A histidine stands out at this site on the relaxase/mobilization nuclease domain-containing protein from Bifidobacterium, a polar ring on a strand surrounded by largely hydrophobic side chains. A 76-residue minibinder was modelled against this surface. Nothing was assayed: all structures and effects on binding are computational predictions.

Target sequence: MAVVKLGSKVKTNLAGTIRYVINPIKNGGGRLVYASYSHERHDANMLAEPMIHDLERCANGLRANGVLALHLKHSFSPDENVTAEQVHELGVMLAEAITGGDYKYVVSTHMDRHHLHNHIVICAANRRSGRKDAPYPQEHRPMACYQRRTVPSRGPERAEEPRC

Starting design: MINIYGLDDKERKFFKRKLKKILDDGDSVTIIVEKKGDDYTIYIFYKKKNDEDSFKKMFLIQLVVLRYFVAILLNQ

Predicted complex (target, then binder):
């Protein structure tokens, strides 16, 4: 069984949220931290600053709601035969696949409970690519590129729904 | 077998279509979506018929579900 809590919207103190998430006591001394946009794993302010920079360049939407980031908690069942390193890699793969390279994110894997779980912090500002050395930086893609709730473009099918 | 609770008919049909491409025959998945205000809590139960390695399928199921809801939350 997997439990994912989506919707811990971060409205204030983004650096504080990141500091909590990357706390080395909980994640193997910082070994299980990944940022899509930085090699930094220990300094919450250094991790937060590029996200804040992206947010300040967004002209709409985000300021009205005050949402700075999403904080996902992604728990694995204790019945899963997995290591902390496997859980971390899957958390990073999940975050990358969810964001499609358009949002900065941080993943930290916590090992201090009955369950292994990932904390994933996703900046609410849409940014293109996590590549640092791209010939044309992605900073010119503001959040306005994602201004509406997105329902996948395929409409519903008339597929028969099985009943239990 | 695919059971989905806490979504409207349009969303449920969308997820069933996507999940059918991932699941093998005899596999079962149950998804329960709870919404409180703008927050979602999603429970995912996946059982593989043959008790084979379920980890990769669980990842793919989570990806389908979470990509949809993260997109909604980031566009509000």
């Amino acid at each position: 069984m997997a439990v994912v809590k989506l919707g811990s919207k971060v409205k204030t103190n983004l650096a504080g949220t990141i500091r909590y998430v990357i706390n080395p006591i909980k994640n193997g001394g910082g070994r299980l931290v990944y940022a899509s946009y930085s090699h930094e794993r220990h300094d919450a302010n250094m991790l937060a600053e590029p996200m804040i920079h992206d947010l300040e360049r967004c002209a709409n939407g985000l300021r009205a709601n005050g949402v700075l980031a999403l904080h996902l908690k992604h728990s694995f069942s204790p019945d899963e035969n997995v290591t902390a390193e496997q859980v971390h890699e899957l958390g990073v793969m999940l975050a990358e696949a969810i964001t499609g390279g358009d949002y900065k994110y941080v993943v930290s894997t916590h090992m201090d409970r009955h369950h292994l779980h990932n904390h994933i912090v996703i900046c609410a500002a849409n940014r293109r690519s996590g590549r640092k050395d791209a010939p044309y930086p992605q900073e010119h893609r503001p959040m306005a590129c994602y201004q509406r709730r997105t329902v996948p473009s395929r409409g519903p099918e008339r597929a028969e729904e099985p009943r239990c | 077998m695919i059971n989905i609770y806490g979504l409207d008919d349009k969303e449920r049909k969308f997820f069933k279509r996507k999940l059918k491409k991932i699941l093998d025959d005899g596999d079962s998945v149950t998804i329960i979506v709870e919404k409180k205000g703008d927050d979602y809590t999603i429970y995912i139960f996946y059982k593989k018929k043959n008790d084979e390695d379920s980890f990769k399928k669980m990842f793919l199921i989570q990806l389908v579900v979470l990509r949809y809801f993260v997109a909604i939350l980031l566009n509000q």

Initially, the binder's third strand paired with target A2, V4 and L6 through backbone hydrogen bonds. Its second helix lay across target L90, M93, L94, A97 and I98, and binder Q62 hydrogen-bonded to the histidine, H74. Each step altered the current lead, and substitutions were retained only when the prediction improved. All substituted positions belong to the binder.

## Step 1: V70->L

The predicted verdict on V70->L was detrimental. In the second helix, valine had rested against target I98, and leucine also reached target L72. However, the binder shifted, separating its L66 from target I98 and its L74 from target Y103. The longer side chain may have displaced its neighbours.

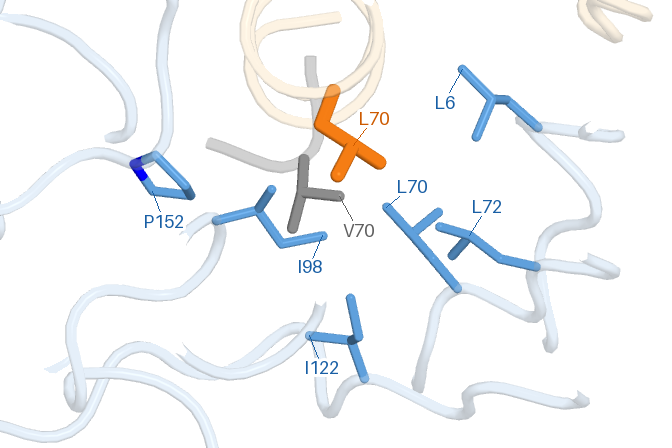
V70->L near target L70, L72 and I98, with the old side chain gray, the new one orange and target residues blue. Throughout, dashed lines are the polar contacts of just the one model drawn; a bond that most other predictions lack is treated as absent in the text.

## Step 2: K21->W, D38->W and Y40->D

The model suggested that K21->W, D38->W and Y40->D together left recognition essentially unchanged. Position 21, in the first helix, made no stable contact either way. Loop residue 38 exchanged a salt bridge with target K9 for a glancing contact with G7. Strand residue 40 stopped packing against target L6 but kept its backbone hydrogen bond, which needs no particular side chain. New contacts elsewhere may have compensated.

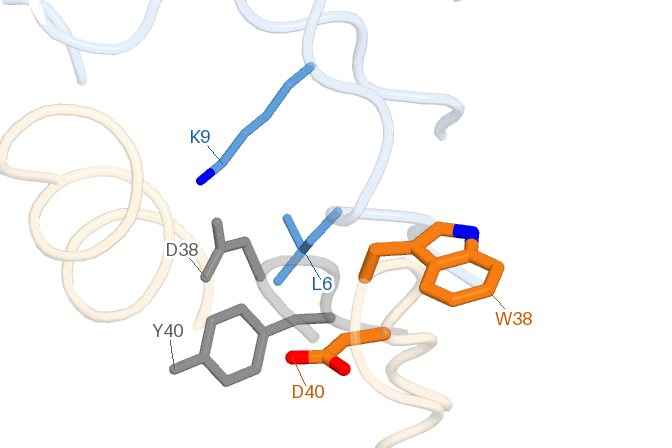
Y40->D and D38->W with target L6 and K9.

## Step 3: F14->M

Under F14->M, interaction with the target was expected to be unaffected. The pose moved, but neither hydrophobic side chain engaged the target consistently from the first helix.

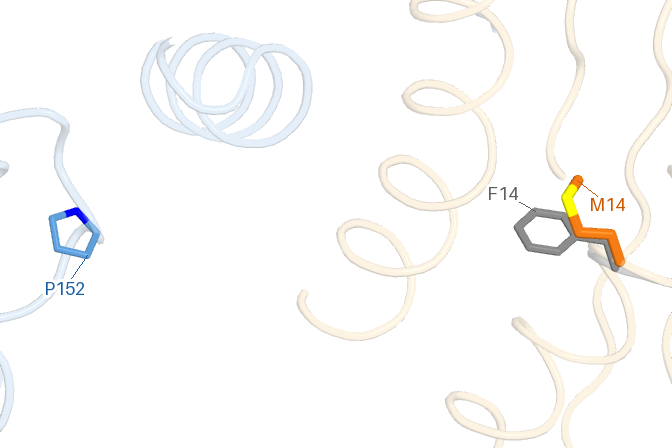
F14->M with target P152.

## Step 4: R17->K

The R17->K variant was predicted to bind about as well as the current lead. This first-helix position kept its positive charge and remained without a lasting target partner.

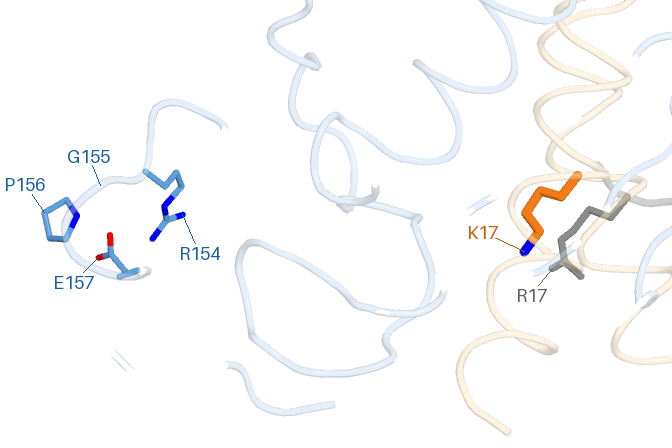
R17->K with target R154, G155, P156 and E157.

## Step 5: F59->V

The model judged F59->V detrimental. From the second helix, phenylalanine had spanned target L90, M93 and L94, whereas valine reached only L90. The smaller residue probably left this hydrophobic patch underfilled.

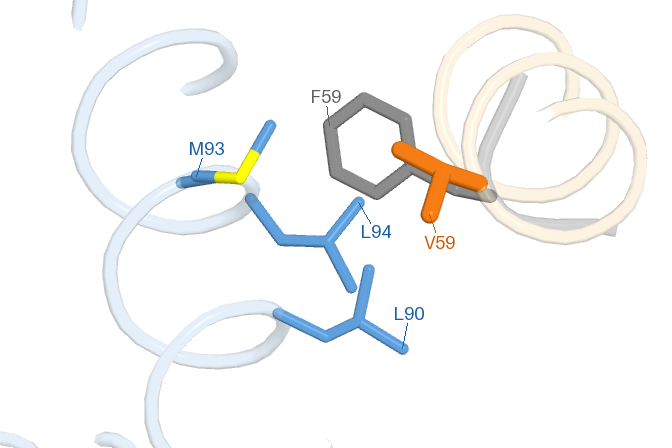
F59->V with target L90, M93 and L94.

## Step 6: K10->I

Modelling suggested that K10->I had little effect on recognition. The lysine, in the first helix, had no persistent target contact, and hydrophobic isoleucine created none.

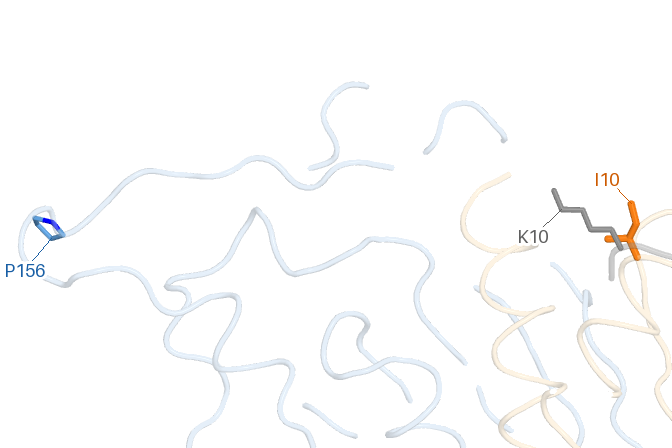
K10->I with target P156.

## Step 7: K10->V

With K10->V, the computed interaction was neither favoured nor disfavoured. Valine likewise found no regular partner, suggesting that the charge here mattered little.

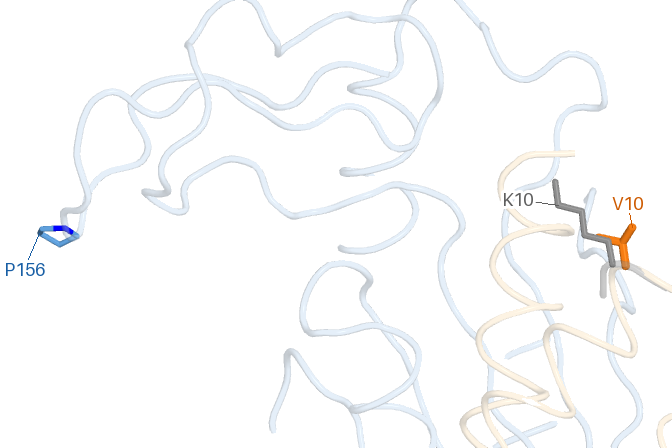
K10->V with target P156.

## Step 8: I2->V, K10->N and R17->F

The variant combining I2->V, K10->N and R17->F roughly matched the current lead in predicted binding. These positions, in the first strand and first helix, lacked stable target contacts before and after, which probably explains their tolerance.

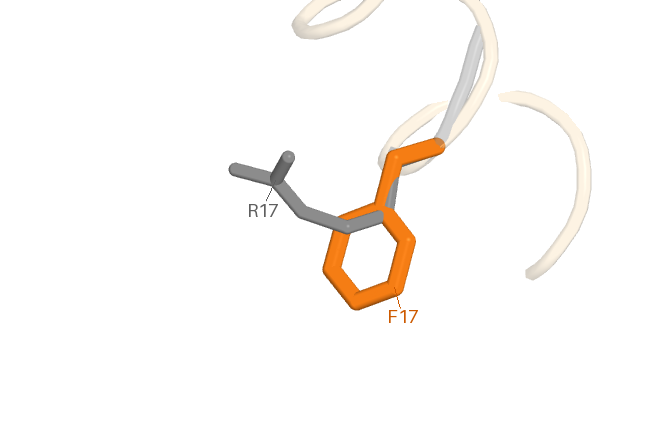
R17->F, with the old binder overlaid on the new pose and no target residue close enough to draw.

## Step 9: F45->T

The computed verdict on F45->T was inconsequential. In the third strand, phenylalanine had packed against target M1, which threonine merely grazed. An aromatic contact with the target's terminus thus appeared dispensable.

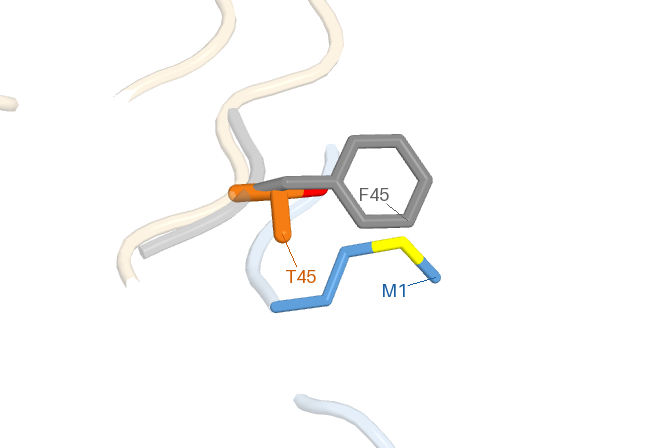
F45->T with target M1.

## Step 10: I72->T

The model indicated that I72->T did not appreciably alter recognition. Although position 72 lay in the interface helix, neither isoleucine nor polar threonine held a target contact. As in the preceding step, binder Q76 lost its hydrogen bond to target N65 without evident cost.

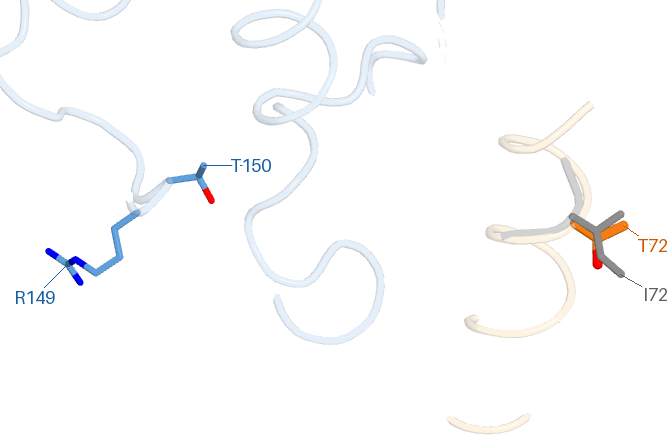
I72->T with target R149 and T150.

## Step 11: F45->N, K56->E and L74->W

Under F45->N, K56->E and L74->W, interaction was predicted to be favoured, and this variant became the current lead. Strand residue 45 still lay against target M1. In the second helix, the previously unengaged position 56 now brushed target M143 and Q147.

At that helix's far end, tryptophan kept leucine's contacts with target L70, Y103 and A124, extended over D133, A134 and P135, and hydrogen-bonded to the D133 backbone. An indole offers both a broad surface and a hydrogen-bond donor, making it a plausible contributor. It was never tested alone, however, and the pose also shifted, bringing binder F55 against target M93 and binder F59 against A97.

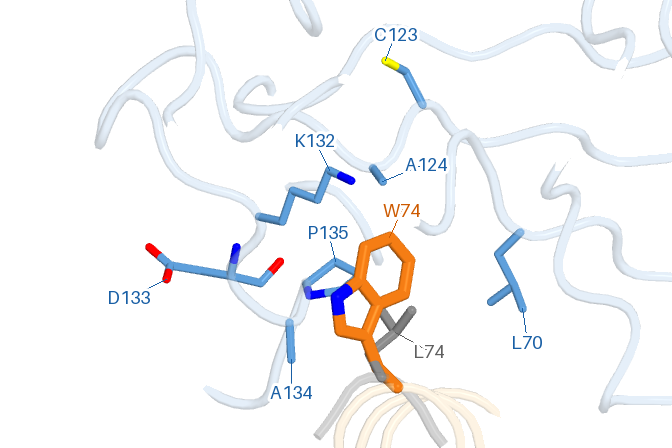
L74->W with target L70, A124 and K132 to P135, the old binder overlaid on the new pose.

## Step 12: L63->A

The L63->A variant was modelled as binding comparably to the current lead. Leucine had packed from the second helix against target L94 and A97, which alanine only skimmed. Binder R67 lost a hydrogen bond to the target A97 backbone but settled against A97 and I98, while binder V70 regained target I98. This repacking may have offset the truncation.

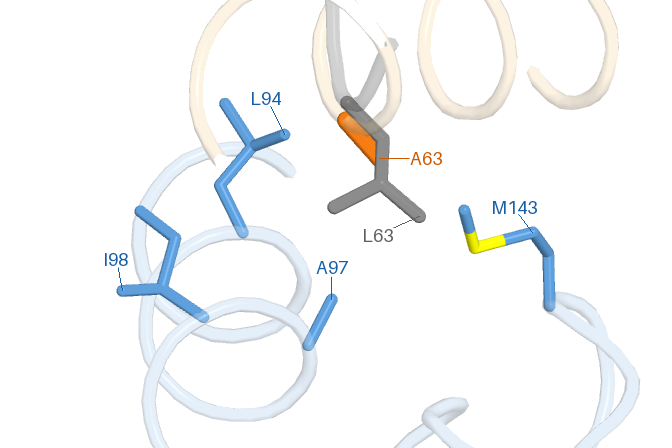
L63->A with target L94, A97, I98 and M143.

## Step 13: K57->H

The prediction for K57->H came out detrimental. Neither residue made a stable target contact from this second-helix position, yet binder M58, F59 and V70 lost contact with target F76, A97 and L72, respectively. The effect seemed indirect, and the contacts did not reveal its cause.

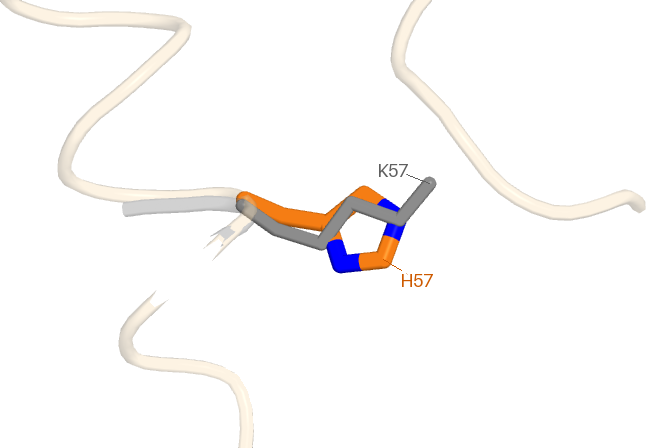
K57->H, with the old binder overlaid on the new pose and no target residue close enough to draw.

## Step 14: D53->K

The model suggested that D53->K enhanced recognition, and it joined the current lead. In the loop before the second helix, aspartate had lacked a target partner, whereas lysine formed a salt bridge with target E80. With no other contact changing, charge complementarity was the likely explanation.

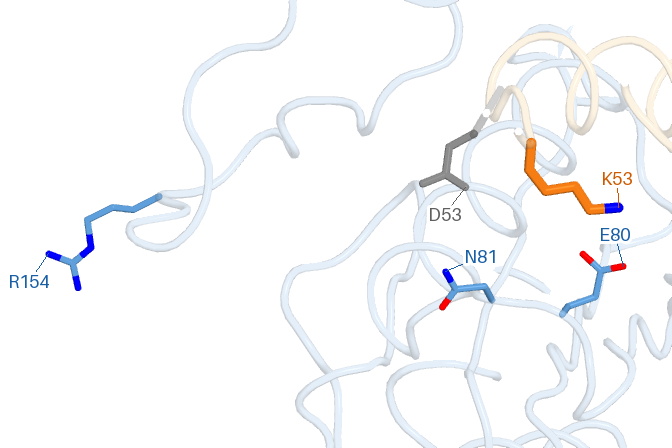
D53->K with target E80, N81 and R154.

## Step 15: D39->E

Under D39->E, the predicted interaction was essentially unaffected. Aspartate in the third strand had lain against target G7, while glutamate only lightly touched target K5 through S8. Lengthening the acidic side chain produced no salt bridge.

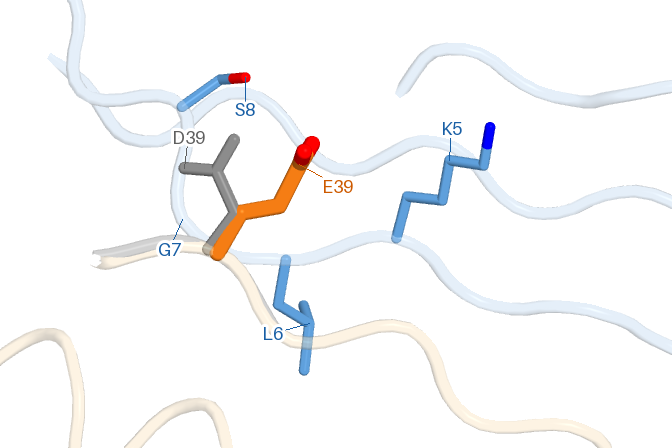
D39->E with target K5, L6, G7 and S8.

## Step 16: L66->M

The L66->M variant was expected to be about as good a binder as the current lead. Methionine preserved leucine's packing from the second helix against target V4, L94 and I98, suggesting that this pocket accepted either similarly sized hydrophobic residue.

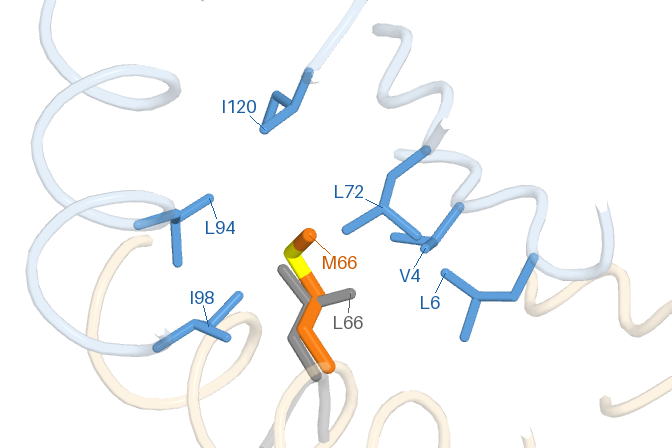
L66->M with target V4, L6, L94 and I98.

## Step 17: L73->H

The model judged L73->H beneficial, and it was retained. Near the end of the second helix, histidine kept leucine's packing against target L6, K9 and L70 and its backbone hydrogen bond to K9. It replaced packing on target G7 with a hydrogen bond to that residue's backbone, and binder W74 gained a backbone bond to target K9. Although binder I42 and F69 lost target L6, binder Y40 regained it. A ring able to both pack and hydrogen-bond plausibly suited this partly polar edge.

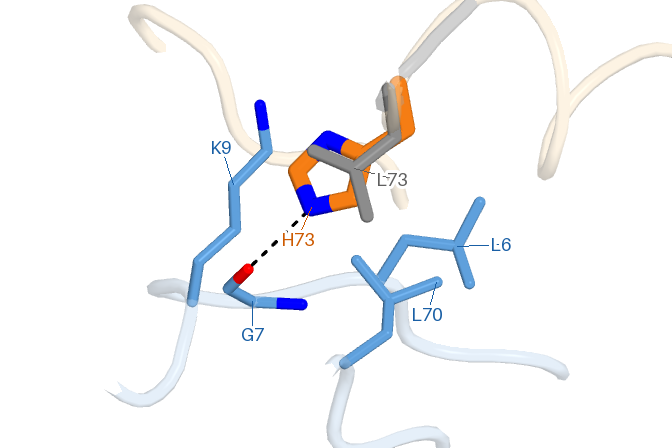
L73->H with target L6, G7, K9 and L70.

## What the target favours

The best design carried F45->N, D53->K, K56->E, L73->H and L74->W. It was predicted to bind far better than the starting design, with a confidently modelled interface.

Final design: MINIYGLDDKERKFFKRKLKKILDDGDSVTIIVEKKGDDYTIYINYKKKNDEKSFEKMFLIQLVVLRYFVAIHWNQ

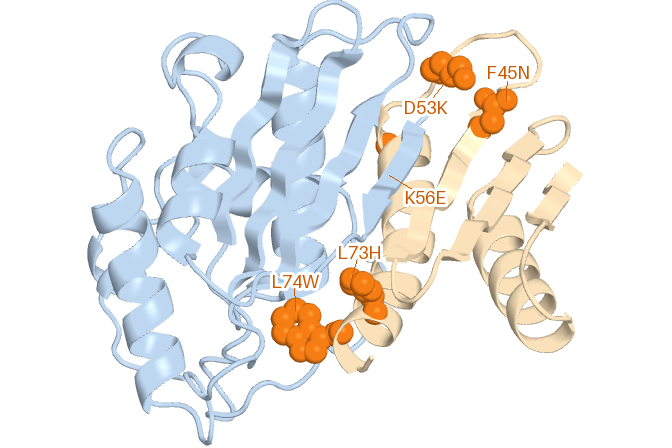
The final complex, with the target pale blue, the binder pale orange and side chains differing from the start as orange spheres.

The predictions favour a strand whose positions 40, 42 and 44 pair with the target backbone, alongside a helix covering the hydrophobic face. That helix appears to need a large hydrophobic residue at 59 and a medium one at 66, with valine preferred to leucine at 70. Binder F55 and the bond from binder Q62 to target H74 persisted, although neither position was varied.

At the margins, the predictions favour lysine at 53 opposite target E80, histidine at 73 beside the target G7 backbone and, less certainly, tryptophan at 74 against target D133 to P135. Positions 45 and 63 tolerated smaller residues, and first-helix substitutions offered no predicted gain. The changes to avoid, according to the model, are shrinking position 59, enlarging position 70 and replacing K57 with histidine.